# Substitutions in a nanobody against a bacterial helix-turn-helix regulator

The surface covered by the starting nanobody (VHH) comprised the glutamate-rich end of a helix, the loop after it, and a neighbouring patch of nonpolar and acidic side chains. The target was a bacterial helix-turn-helix transcriptional regulator. All structures and binding effects described here were computed, not measured.

Target sequence: MLFCVAMKPYSHPEPQDVTLPTVMQALSDPCRIEILRALMEEGELACGDIPLDISKATRSHHFAVLREAGLVLTRTEGTRCMTSVRTEEMEKRFPGLLDLVMREKAKKTGKKPAAKSL

Starting binder: QVQLQESGGGLVQPGGSLRLSCAASGFPFSKFAMSWVRQAPGEGREWVSSISAYKSRTYYADSVKGRFTIARDNVKNTLYLLMDSLKSDDTAVYYCARGTPRRELSSWGQGTQVTVSS

Backbone model:
Amino acid sequence: MLFCVAMKPYSHPEPQDVTLPTVMQALSDPCRIEILRALMEEGELACGDIPLDISKATRSHHFAVLREAGLVLTRTEGTRCMTSVRTEEMEKRFPGLLDLVMREKAKKTGKKPAAKSL
Amino acid sequence: QVQLQESGGGLVQPGGSLRLSCAASGFPFSKFAMSWVRQAPGEGREWVSSISAYKSRTYYADSVKGRFTIARDNVKNTLYLLMDSLKSDDTAVYYCARGTPRRELSSWGQGTQVTVSS
């Protein structure tokens, strides 16, 4: 199974039901940090569009952990799973958390993204 | 359907200034990264600047850093590029696009011509 092909609607916790330890556990993996950074930079992406050098099963697990921690929203669009950060809700529930994720080991301002458009 | 429409280009002398605008419709503008890309005659496309979905973080190509400013107005669904200290090397068609060049840019406008000539 490659991507989140939803056979049923995804379940997302209410922000008030998410505990800080659950969120901290979700953030304790560098891949999940990179997923969040990509989503915060770009906005919504298909789950497969984030370049990660991991198995598809591991990828699906990471998205599930982030989803169950209330950090991302997954919706289906046909056969695609589209994911975005629950920015407004998480800013309210855990002020400063998302900013910390973006600032951790901050990159130098002005670093260019690699040009992929031709 | 996504629509992007650039305007504000024109002929300007070296050292001059221009402000480009990009009117966006057909998608939730405030939830996506946006970019400016330019194409000089006979050349490939060159990334110029991006503004992120999260807190409107700005990024610039080295060739324009300090001279160009990207901005967005999420109420008017409009992306801007303020260009100062223009050089002949800045002569190009300027396009706005949804996303950043980390991914292949999926939408663009028609472009607006900027010509810097004495």
């Amino acid at each position: 199974m490659l991507f989140c092909v939803a056979m049923k609607p995804y379940s997302h916790p209410e922000p008030q039901d998410v505990t800080l330890p659950t969120v901290m556990q979700a953030l304790s993996d560098p891949c999940r940090i990179e997923i969040l950074r990509a989503l915060m930079e770009e906005g919504e992406l298909a789950c497969g569009d984030i370049p990660l050098d991991i198995s598809k099963a591991t990828r699906s697990h990471h998205f599930a952990v982030l989803r169950e921690a209330g950090l991302v929203l997954t919706r289906t669009e046909g056969t695609r799973c589209m994911t975005s950060v629950r920015t407004e809700e998480m800013e309210k529930r855990f002020p400063g958390l998302l900013d910390l994720v973006m600032r951790e080991k901050a990159k130098k301002t002005g670093k260019k993204p690699a040009a992929k458009s031709l | 359907q996504v629509q992007l429409q650039e305007s504000g280009g024109g002929l300007v002398q070296p050292g001059g200034s221009l402000r480009l605008s990009c009117a966006a419709s057909g998608f939730p503008f405030s939830k996506f990264a946006m970019s400016w890309v330019r194409q000089a005659p006979g050349e490939g496309r060159e990334w110029v600047s991006s503004i992120s979905a999260y807190k409107s973080r700005t990024y610039y190509a080295d060739s324009v850093k300090g001279r160009f400013t990207i901005a967005r107005d999420n109420v008017k669904n409009t992306l801007y590029l303020l260009m100062d200290s223009l050089k002949s090397d800045d002569t190009a068609v300027y396009y706005c696009a949804r996303g950043t060049p980390r991914r292949e840019l999926s939408s663009w406008g028609q472009g607006t011509q900027v010509t810097v000539s004495s």

Numbering is sequential along each chain and follows no antibody scheme. At the start, binder residues Ala33, Ala53 and Tyr54 formed backbone-to-backbone hydrogen bonds with target Glu42, Glu41 and Met40, respectively, and all three binding loops (CDR1, CDR2 and CDR3) made contact. Each round introduced substitutions into the running best binder.

## Round 1: Thr100Asn and Arg103Lys

The predicted interaction of the Thr100Asn and Arg103Lys variant lost strength against the starting design, which was retained. In CDR3, Thr100 had rested against target Glu42 and hydrogen-bonded to it through both backbone and side chain, while Arg103 only grazed target Glu42, Asp49 and Pro51. The variant could not be placed reliably. Loss of the threonine hydroxyl was a plausible cause, although the substitutions were not separated.

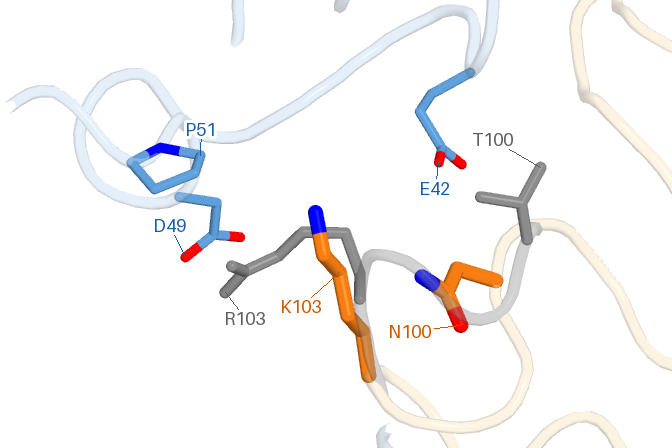
Arg103Lys and Thr100Asn are laid onto the earlier design's pose, with old side chains gray, new ones orange, and target Glu42, Asp49 and Pro51 blue. Only one of the repeated predictions is pictured each time, with dashes for its possible hydrogen bonds; the text goes by what most predictions agree on, which may be fewer bonds.

## Round 2: Tyr54Met and Arg102Gln

With Tyr54Met and Arg102Gln in place, predicted engagement of the target was far worse than with the running best. Tyr54 in CDR2 had lain against target Met40, Thr87, Leu98 and Met102, with hydrogen bonds to Glu91 and the Asp99 backbone. Arg102 in CDR3 had contacted target Pro113. No dependable pose emerged. Methionine is nonpolar but lacks the ring and hydroxyl that probably suited this mixed patch.

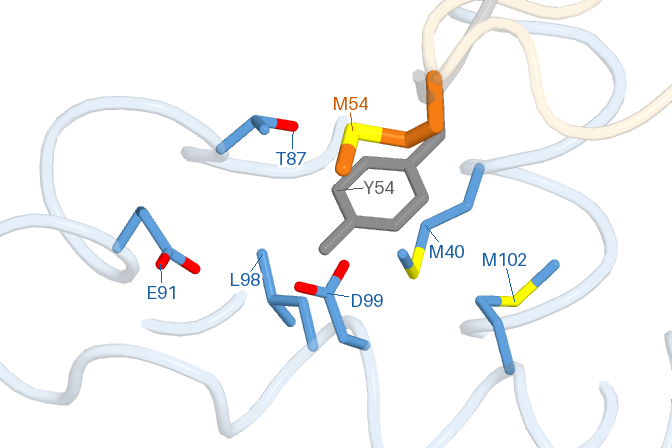
Tyr54Met is shown with target Met40, Thr87, Glu91, Leu98, Asp99 and Met102.

## Round 3: Arg57Ile, Tyr59Ile and Arg103Leu

The model output for Arg57Ile, Tyr59Ile and Arg103Leu was improved binding, and all three were carried forward. Leu103 settled against target Glu42, Leu45 and Pro51, where arginine had made only glancing contacts, and binder Arg102 gained a salt bridge to target Glu41. In CDR2, Ile57 kept little of the contact with target Met102, and Ile59 lost the tyrosine's packing and hydrogen bond with target Glu41. Better nonpolar packing at position 103 may have outweighed these losses.

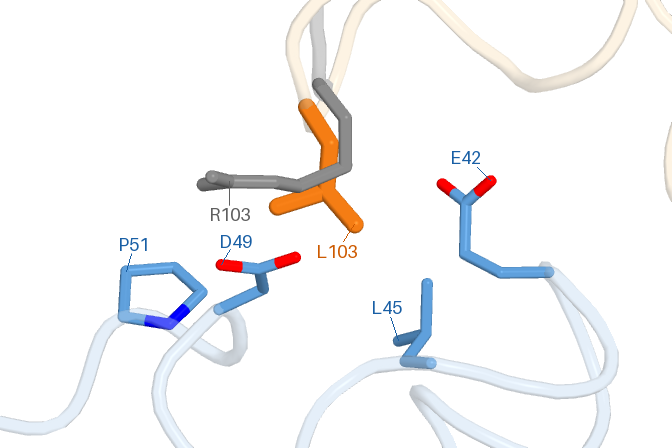
Arg103Leu is shown with target Glu42, Leu45, Asp49 and Pro51.

## Round 4: Ile59Tyr and Leu103Tyr

When Ile59Tyr and Leu103Tyr were introduced, the computed verdict was improvement, and this variant became the running best. Tyr103 kept the leucine's contacts with target Glu42, Leu45 and Pro51. Whereas Ile59 had lacked a stable partner, the restored Tyr59 lay against Lys111, Lys112 and Pro113 in the target's C-terminal tail. Binder framework residue Trp47 also gained contact with target Lys112. Broader coverage of the tail may have contributed.

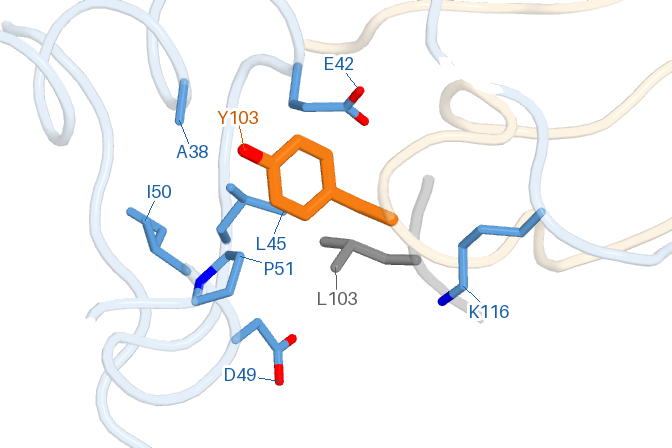
Leu103Tyr is shown among target residues including Glu42, Leu45 and Pro51.

## Round 5: Ala53His and Pro101Lys

The binder with Ala53His and Pro101Lys was expected to bind less avidly than the running best. His53 in CDR2 kept the backbone bond to target Glu41, adding packing with Met40 and Gly43 and a hydrogen bond to Thr87. In CDR3, Pro101 had brushed target Ala114, Ala115 and Lys116, but Lys101 brushed only Ala115, and binder Trp47 lost target Lys112. Removing proline's rigidity may have cost more than the histidine added.

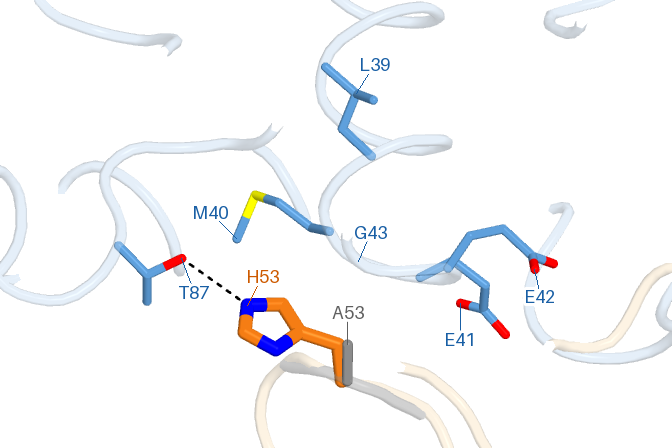
Ala53His is shown with target Leu39 through Gly43 and Thr87.

## Round 6: Lys31Leu and Arg102Glu

The modelled interaction of the Lys31Leu and Arg102Glu variant was far weaker than that of the running best. Both original contacts had been light: Lys31 in CDR1 with target Glu42 through Glu44, and Arg102 with target Glu42 and the tail. The variant's pose was uncertain. Reversing the charge at position 102 near several target glutamates could have introduced repulsion.

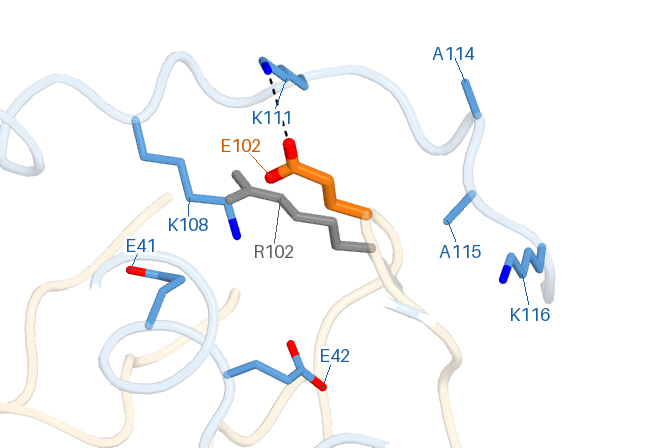
Arg102Glu is shown with target Glu41, Glu42 and tail residues including Ala114 and Lys116.

## Round 7: Lys31Leu and Phe32Arg

With Lys31Leu and Phe32Arg in place, the target was predicted to be engaged about as well as by the running best, which was retained. Arg32 in CDR1 preserved the phenylalanine's packing against target Glu44 and added a salt bridge to it, while Leu31 stayed peripheral. Binder Tyr103 gained target Ala38, but binder Trp47 lost target Lys112. Tolerance of Leu31 here suggested that Arg102Glu had been the larger liability in round 6.

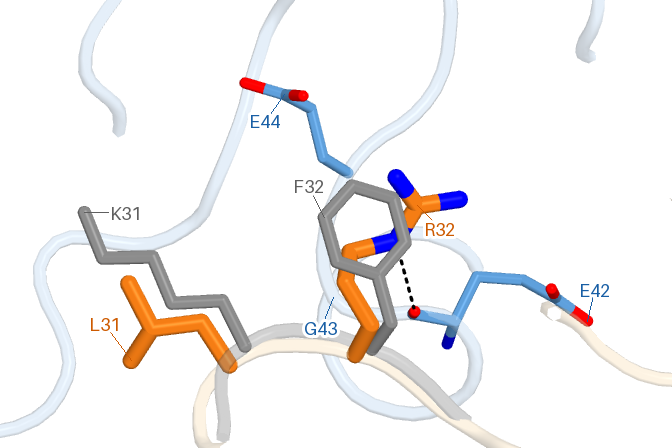
Phe32Arg and Lys31Leu are shown with target Glu42, Gly43 and Glu44.

## Round 8: Thr100Arg and Tyr103Trp

For Thr100Arg and Tyr103Trp, the model indicated greatly impaired binding. The substitutions removed the threonine hydroxyl that bonded to target Glu42 and enlarged the ring lying against target Leu45 and Pro51. No reliable placement was found, so crowding around Glu42 remained only a possible explanation.

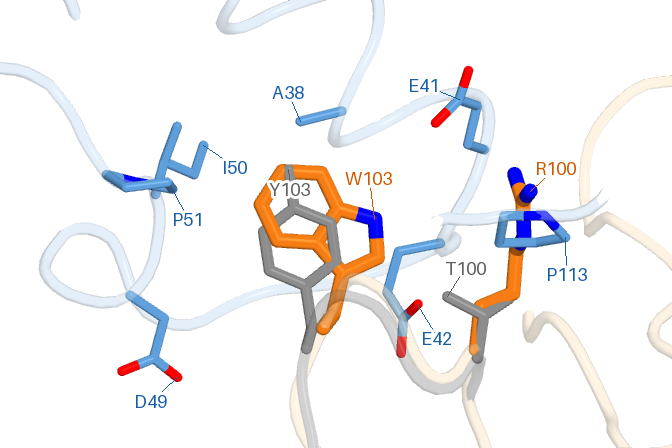
Tyr103Trp and Thr100Arg are laid onto the earlier design's pose near target Glu41, Glu42, Pro51 and Pro113.

## Round 9: Lys31Asn and Ser52Tyr

Introducing Lys31Asn and Ser52Tyr gave a computed verdict of impairment. Asn31, like lysine, hardly reached the target. Tyr52 in CDR2 kept the serine's contact with target Glu41 and hydrogen-bonded to the Lys111 backbone, and binder Thr100 gained target Pro113. However, binder Tyr54 lost its packing with target Thr87 and Leu98 and its hydrogen bond to Glu91. The new ring may have displaced this neighbour.

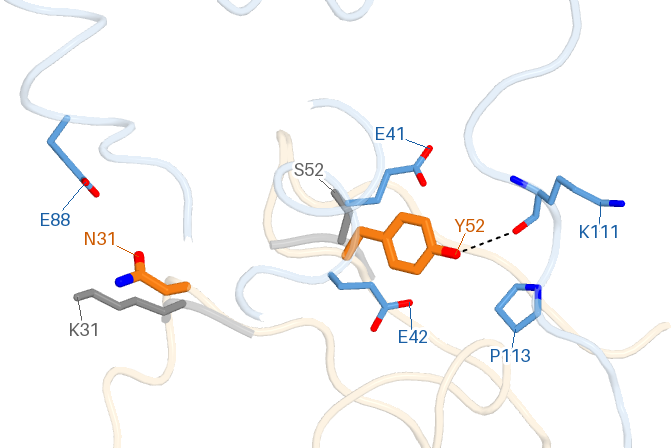
Ser52Tyr and Lys31Asn are shown with target Glu41, Glu42, Glu88, Lys111 and Pro113.

## Round 10: Lys31Asn, Phe32Tyr and Tyr103Arg

The binder with Lys31Asn, Phe32Tyr and Tyr103Arg was predicted to bind far less avidly than the running best. Asn31 remained marginal, Tyr32 added a hydrogen bond to target Glu44, and Arg103 contacted target Ala38 as well as Glu42, Leu45 and Pro51. These contacts did not explain the large decline, although holding a charge against nonpolar side chains can be costly.

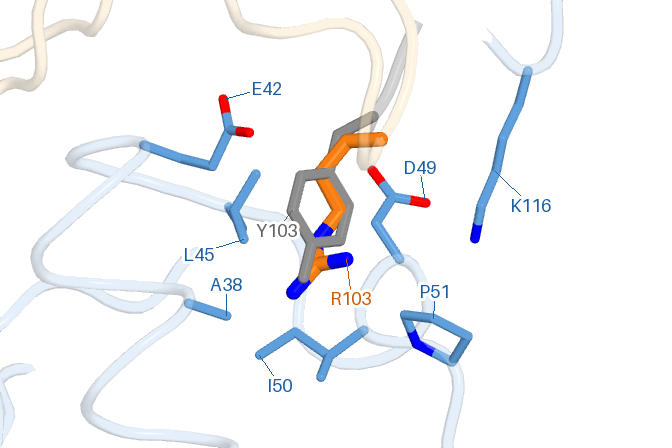
Tyr103Arg is shown among target residues including Ala38, Glu42, Leu45 and Pro51.

## Round 11: Phe32Asn, Ala33Gly and Tyr103Asn

The computed interaction of the Phe32Asn, Ala33Gly and Tyr103Asn variant lost strength against the running best. In CDR1, Asn32 gave up packing with target Glu44, and Gly33 gave up packing with target Glu42 while forming backbone bonds to both Glu41 and Glu42. Asn103 lost target Leu45 but bonded to the Asp49 backbone. New contacts elsewhere, including a salt bridge from binder Arg102 to target Glu34, apparently did not compensate for three smaller side chains.

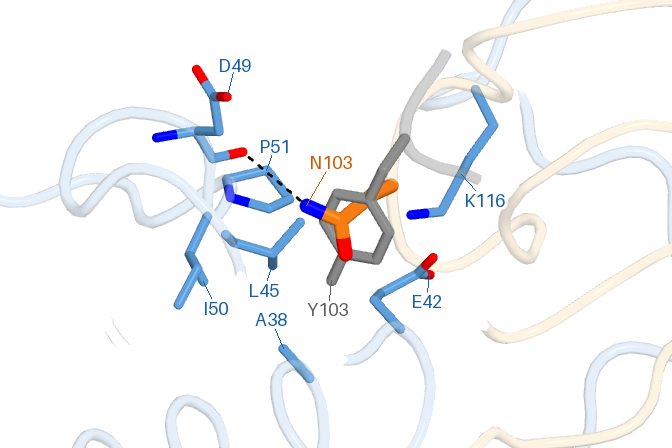
Tyr103Asn is shown among target residues including Glu42, Leu45, Asp49 and Pro51.

## Round 12: Tyr54Arg and Thr100Leu

With Tyr54Arg and Thr100Leu in place, modelled engagement was far worse than with the running best. Tyr54 had combined extensive packing with hydrogen bonds to target Glu91 and Asp99, and Thr100 had made a side-chain bond to target Glu42 that leucine cannot form. The variant had no trustworthy pose, and either substitution could have been responsible.

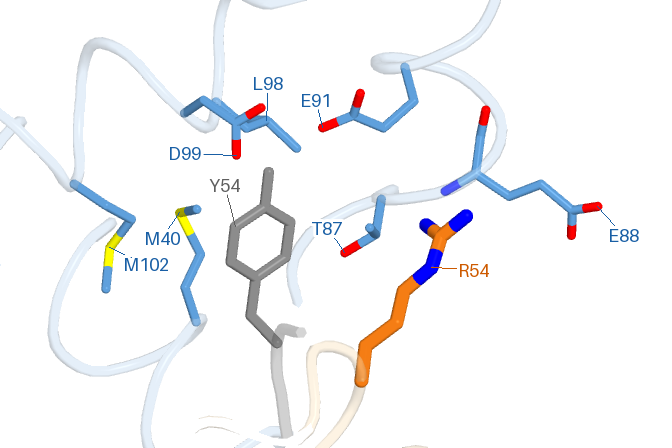
Tyr54Arg is laid onto the earlier design's pose near target Met40, Glu91, Leu98, Asp99 and Met102.

## Round 13: Ala53Ser and Pro101Leu

The model output for Ala53Ser and Pro101Leu was impaired binding. Ser53 kept the backbone bond to target Glu41 and added hydrogen bonds to the Met40 and Gly43 backbones. Leu101 replaced proline's light tail contacts with packing against target Lys116 and Leu118, while binder Trp47 lost target Lys112. As in round 5, altered loop shape was a possible cause, but the contacts gave no clear answer.

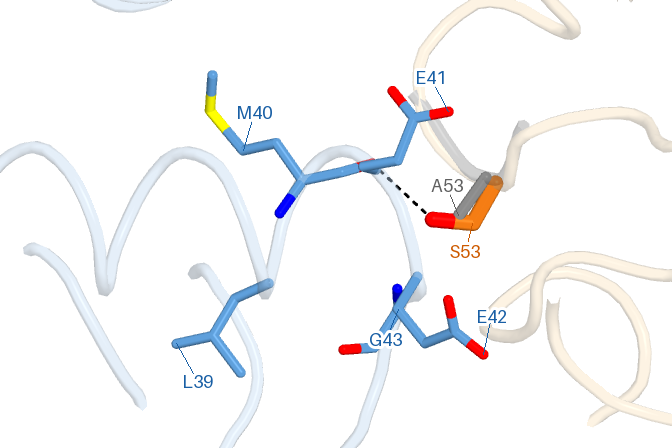
Ala53Ser is shown with target Leu39 through Gly43.

## Round 14: Ala33Tyr and Ala53Gln

When Ala33Tyr and Ala53Gln were introduced, the predicted verdict was severe impairment. The two alanines had formed backbone bonds with target Glu42 and Glu41, respectively. The variant could not be positioned with confidence, perhaps because larger side chains obstructed the close approach that such bonds require.

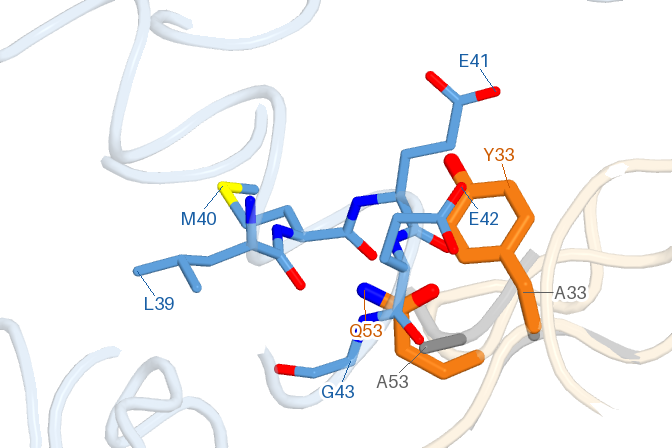
Ala33Tyr and Ala53Gln are laid onto the earlier design's pose beside target Leu39 through Gly43.

## Round 15: Ala53Ser and Thr100Ser

The binder with Ala53Ser and Thr100Ser was expected to bind less avidly than the running best. Ser53 again added bonds to the target backbone. Ser100 preserved the hydrogen bonds to target Glu42 but lost the packing against it. Binder Tyr103 gained target Ala38, and binder Arg45 lost target Leu118. Either the missing threonine methyl group or the cost of burying a hydroxyl at position 53 could have mattered.

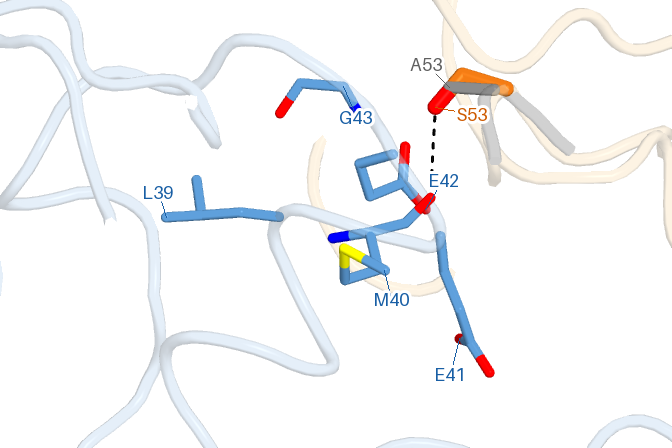
Ala53Ser is shown beside target Leu39, Met40, Glu41, Glu42 and Gly43.

## Round 16: Phe29Val and Ser52Thr

The predicted interaction of the Phe29Val and Ser52Thr variant gained strength over the running best, and both substitutions were carried forward. Position 29 in CDR1 had no persistent target contact before or after, and Thr52 rested against target Glu41 as serine had. Binder Lys31 gained a salt bridge to target Glu88, suggesting an indirect effect on loop position that could not be assigned to either substitution.

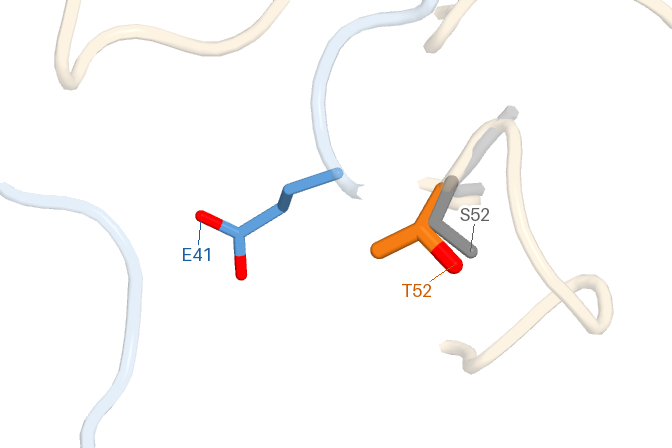
Ser52Thr is shown with target Glu41.

## Round 17: Phe32Asn and Tyr54Arg

With Phe32Asn and Tyr54Arg in place, computed engagement was far worse than with the running best. Asn32 lost the packing against target Glu44. Arg54 still lay against target Met40 and Met102 and formed a salt bridge with Asp99, but lost Thr87, Leu98 and the tyrosine's hydrogen bonds. Binder Trp47 and Asp62 both released target Lys112, while binder Arg98 paired with target Glu44 and Glu77 close to the target's like-charged Arg75. Salt bridges appeared to be poor replacements for the aromatic contacts.

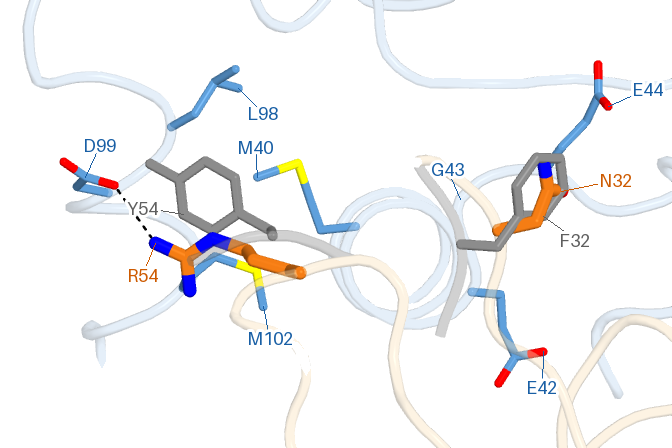
Tyr54Arg and Phe32Asn are shown among target residues including Met40, Glu44, Leu98, Asp99 and Met102.

## The design with Phe29Val, Ser52Thr, Arg57Ile and Arg103Tyr

The overall best design came from round 16. Its interface was modelled with confidence, and its predicted binding was far better than that of the starting design.

Final binder: QVQLQESGGGLVQPGGSLRLSCAASGFPVSKFAMSWVRQAPGEGREWVSSITAYKSITYYADSVKGRFTIARDNVKNTLYLLMDSLKSDDTAVYYCARGTPRYELSSWGQGTQVTVSS

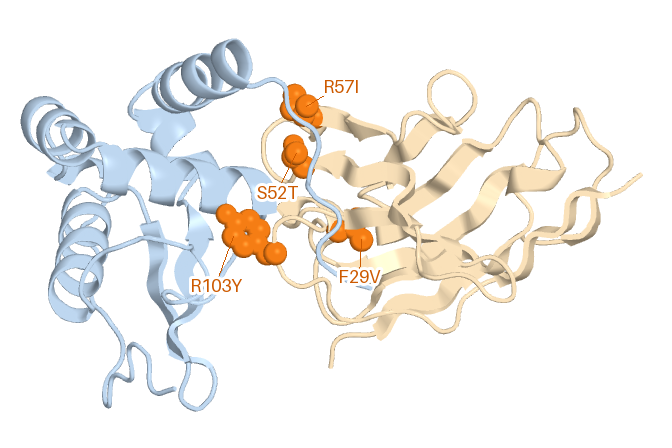
The final complex is shown with the target pale blue, the binder pale orange and the side chains that differ from the start as orange spheres.

## What the target wants from a binder

The predictions favored a binder that paired its backbone with target Met40, Glu41 and Glu42, with small alanines at binder positions 33 and 53. Beside them, they favored a compact Thr52 against target Glu41 and a Thr100 offering both hydroxyl and methyl groups to target Glu42. Binder Tyr54 suited the mixed patch around target Leu98, supplying a ring for packing and a hydroxyl for nearby acids.

At binder position 103, the favored designs placed leucine or tyrosine against target Leu45 and Pro51. Position 32 appeared to need a side chain large enough to lie along target Glu44, such as phenylalanine or arginine. Binder Pro101, Arg102 and framework residues Arg45, Trp47 and Asp62 held the target's tail, while binder Lys31 and Lys55 paired with target Glu88 and Asp99.

The predictions disfavored variants that replaced binder Ala53, Tyr54, Thr100 or Pro101, added a ring at position 33 or 52, or put an acid at position 102. Because substitutions were always combined, these preferences remained inferences. Extra hydrogen bonds or salt bridges generally did not improve predicted binding when established packing was lost.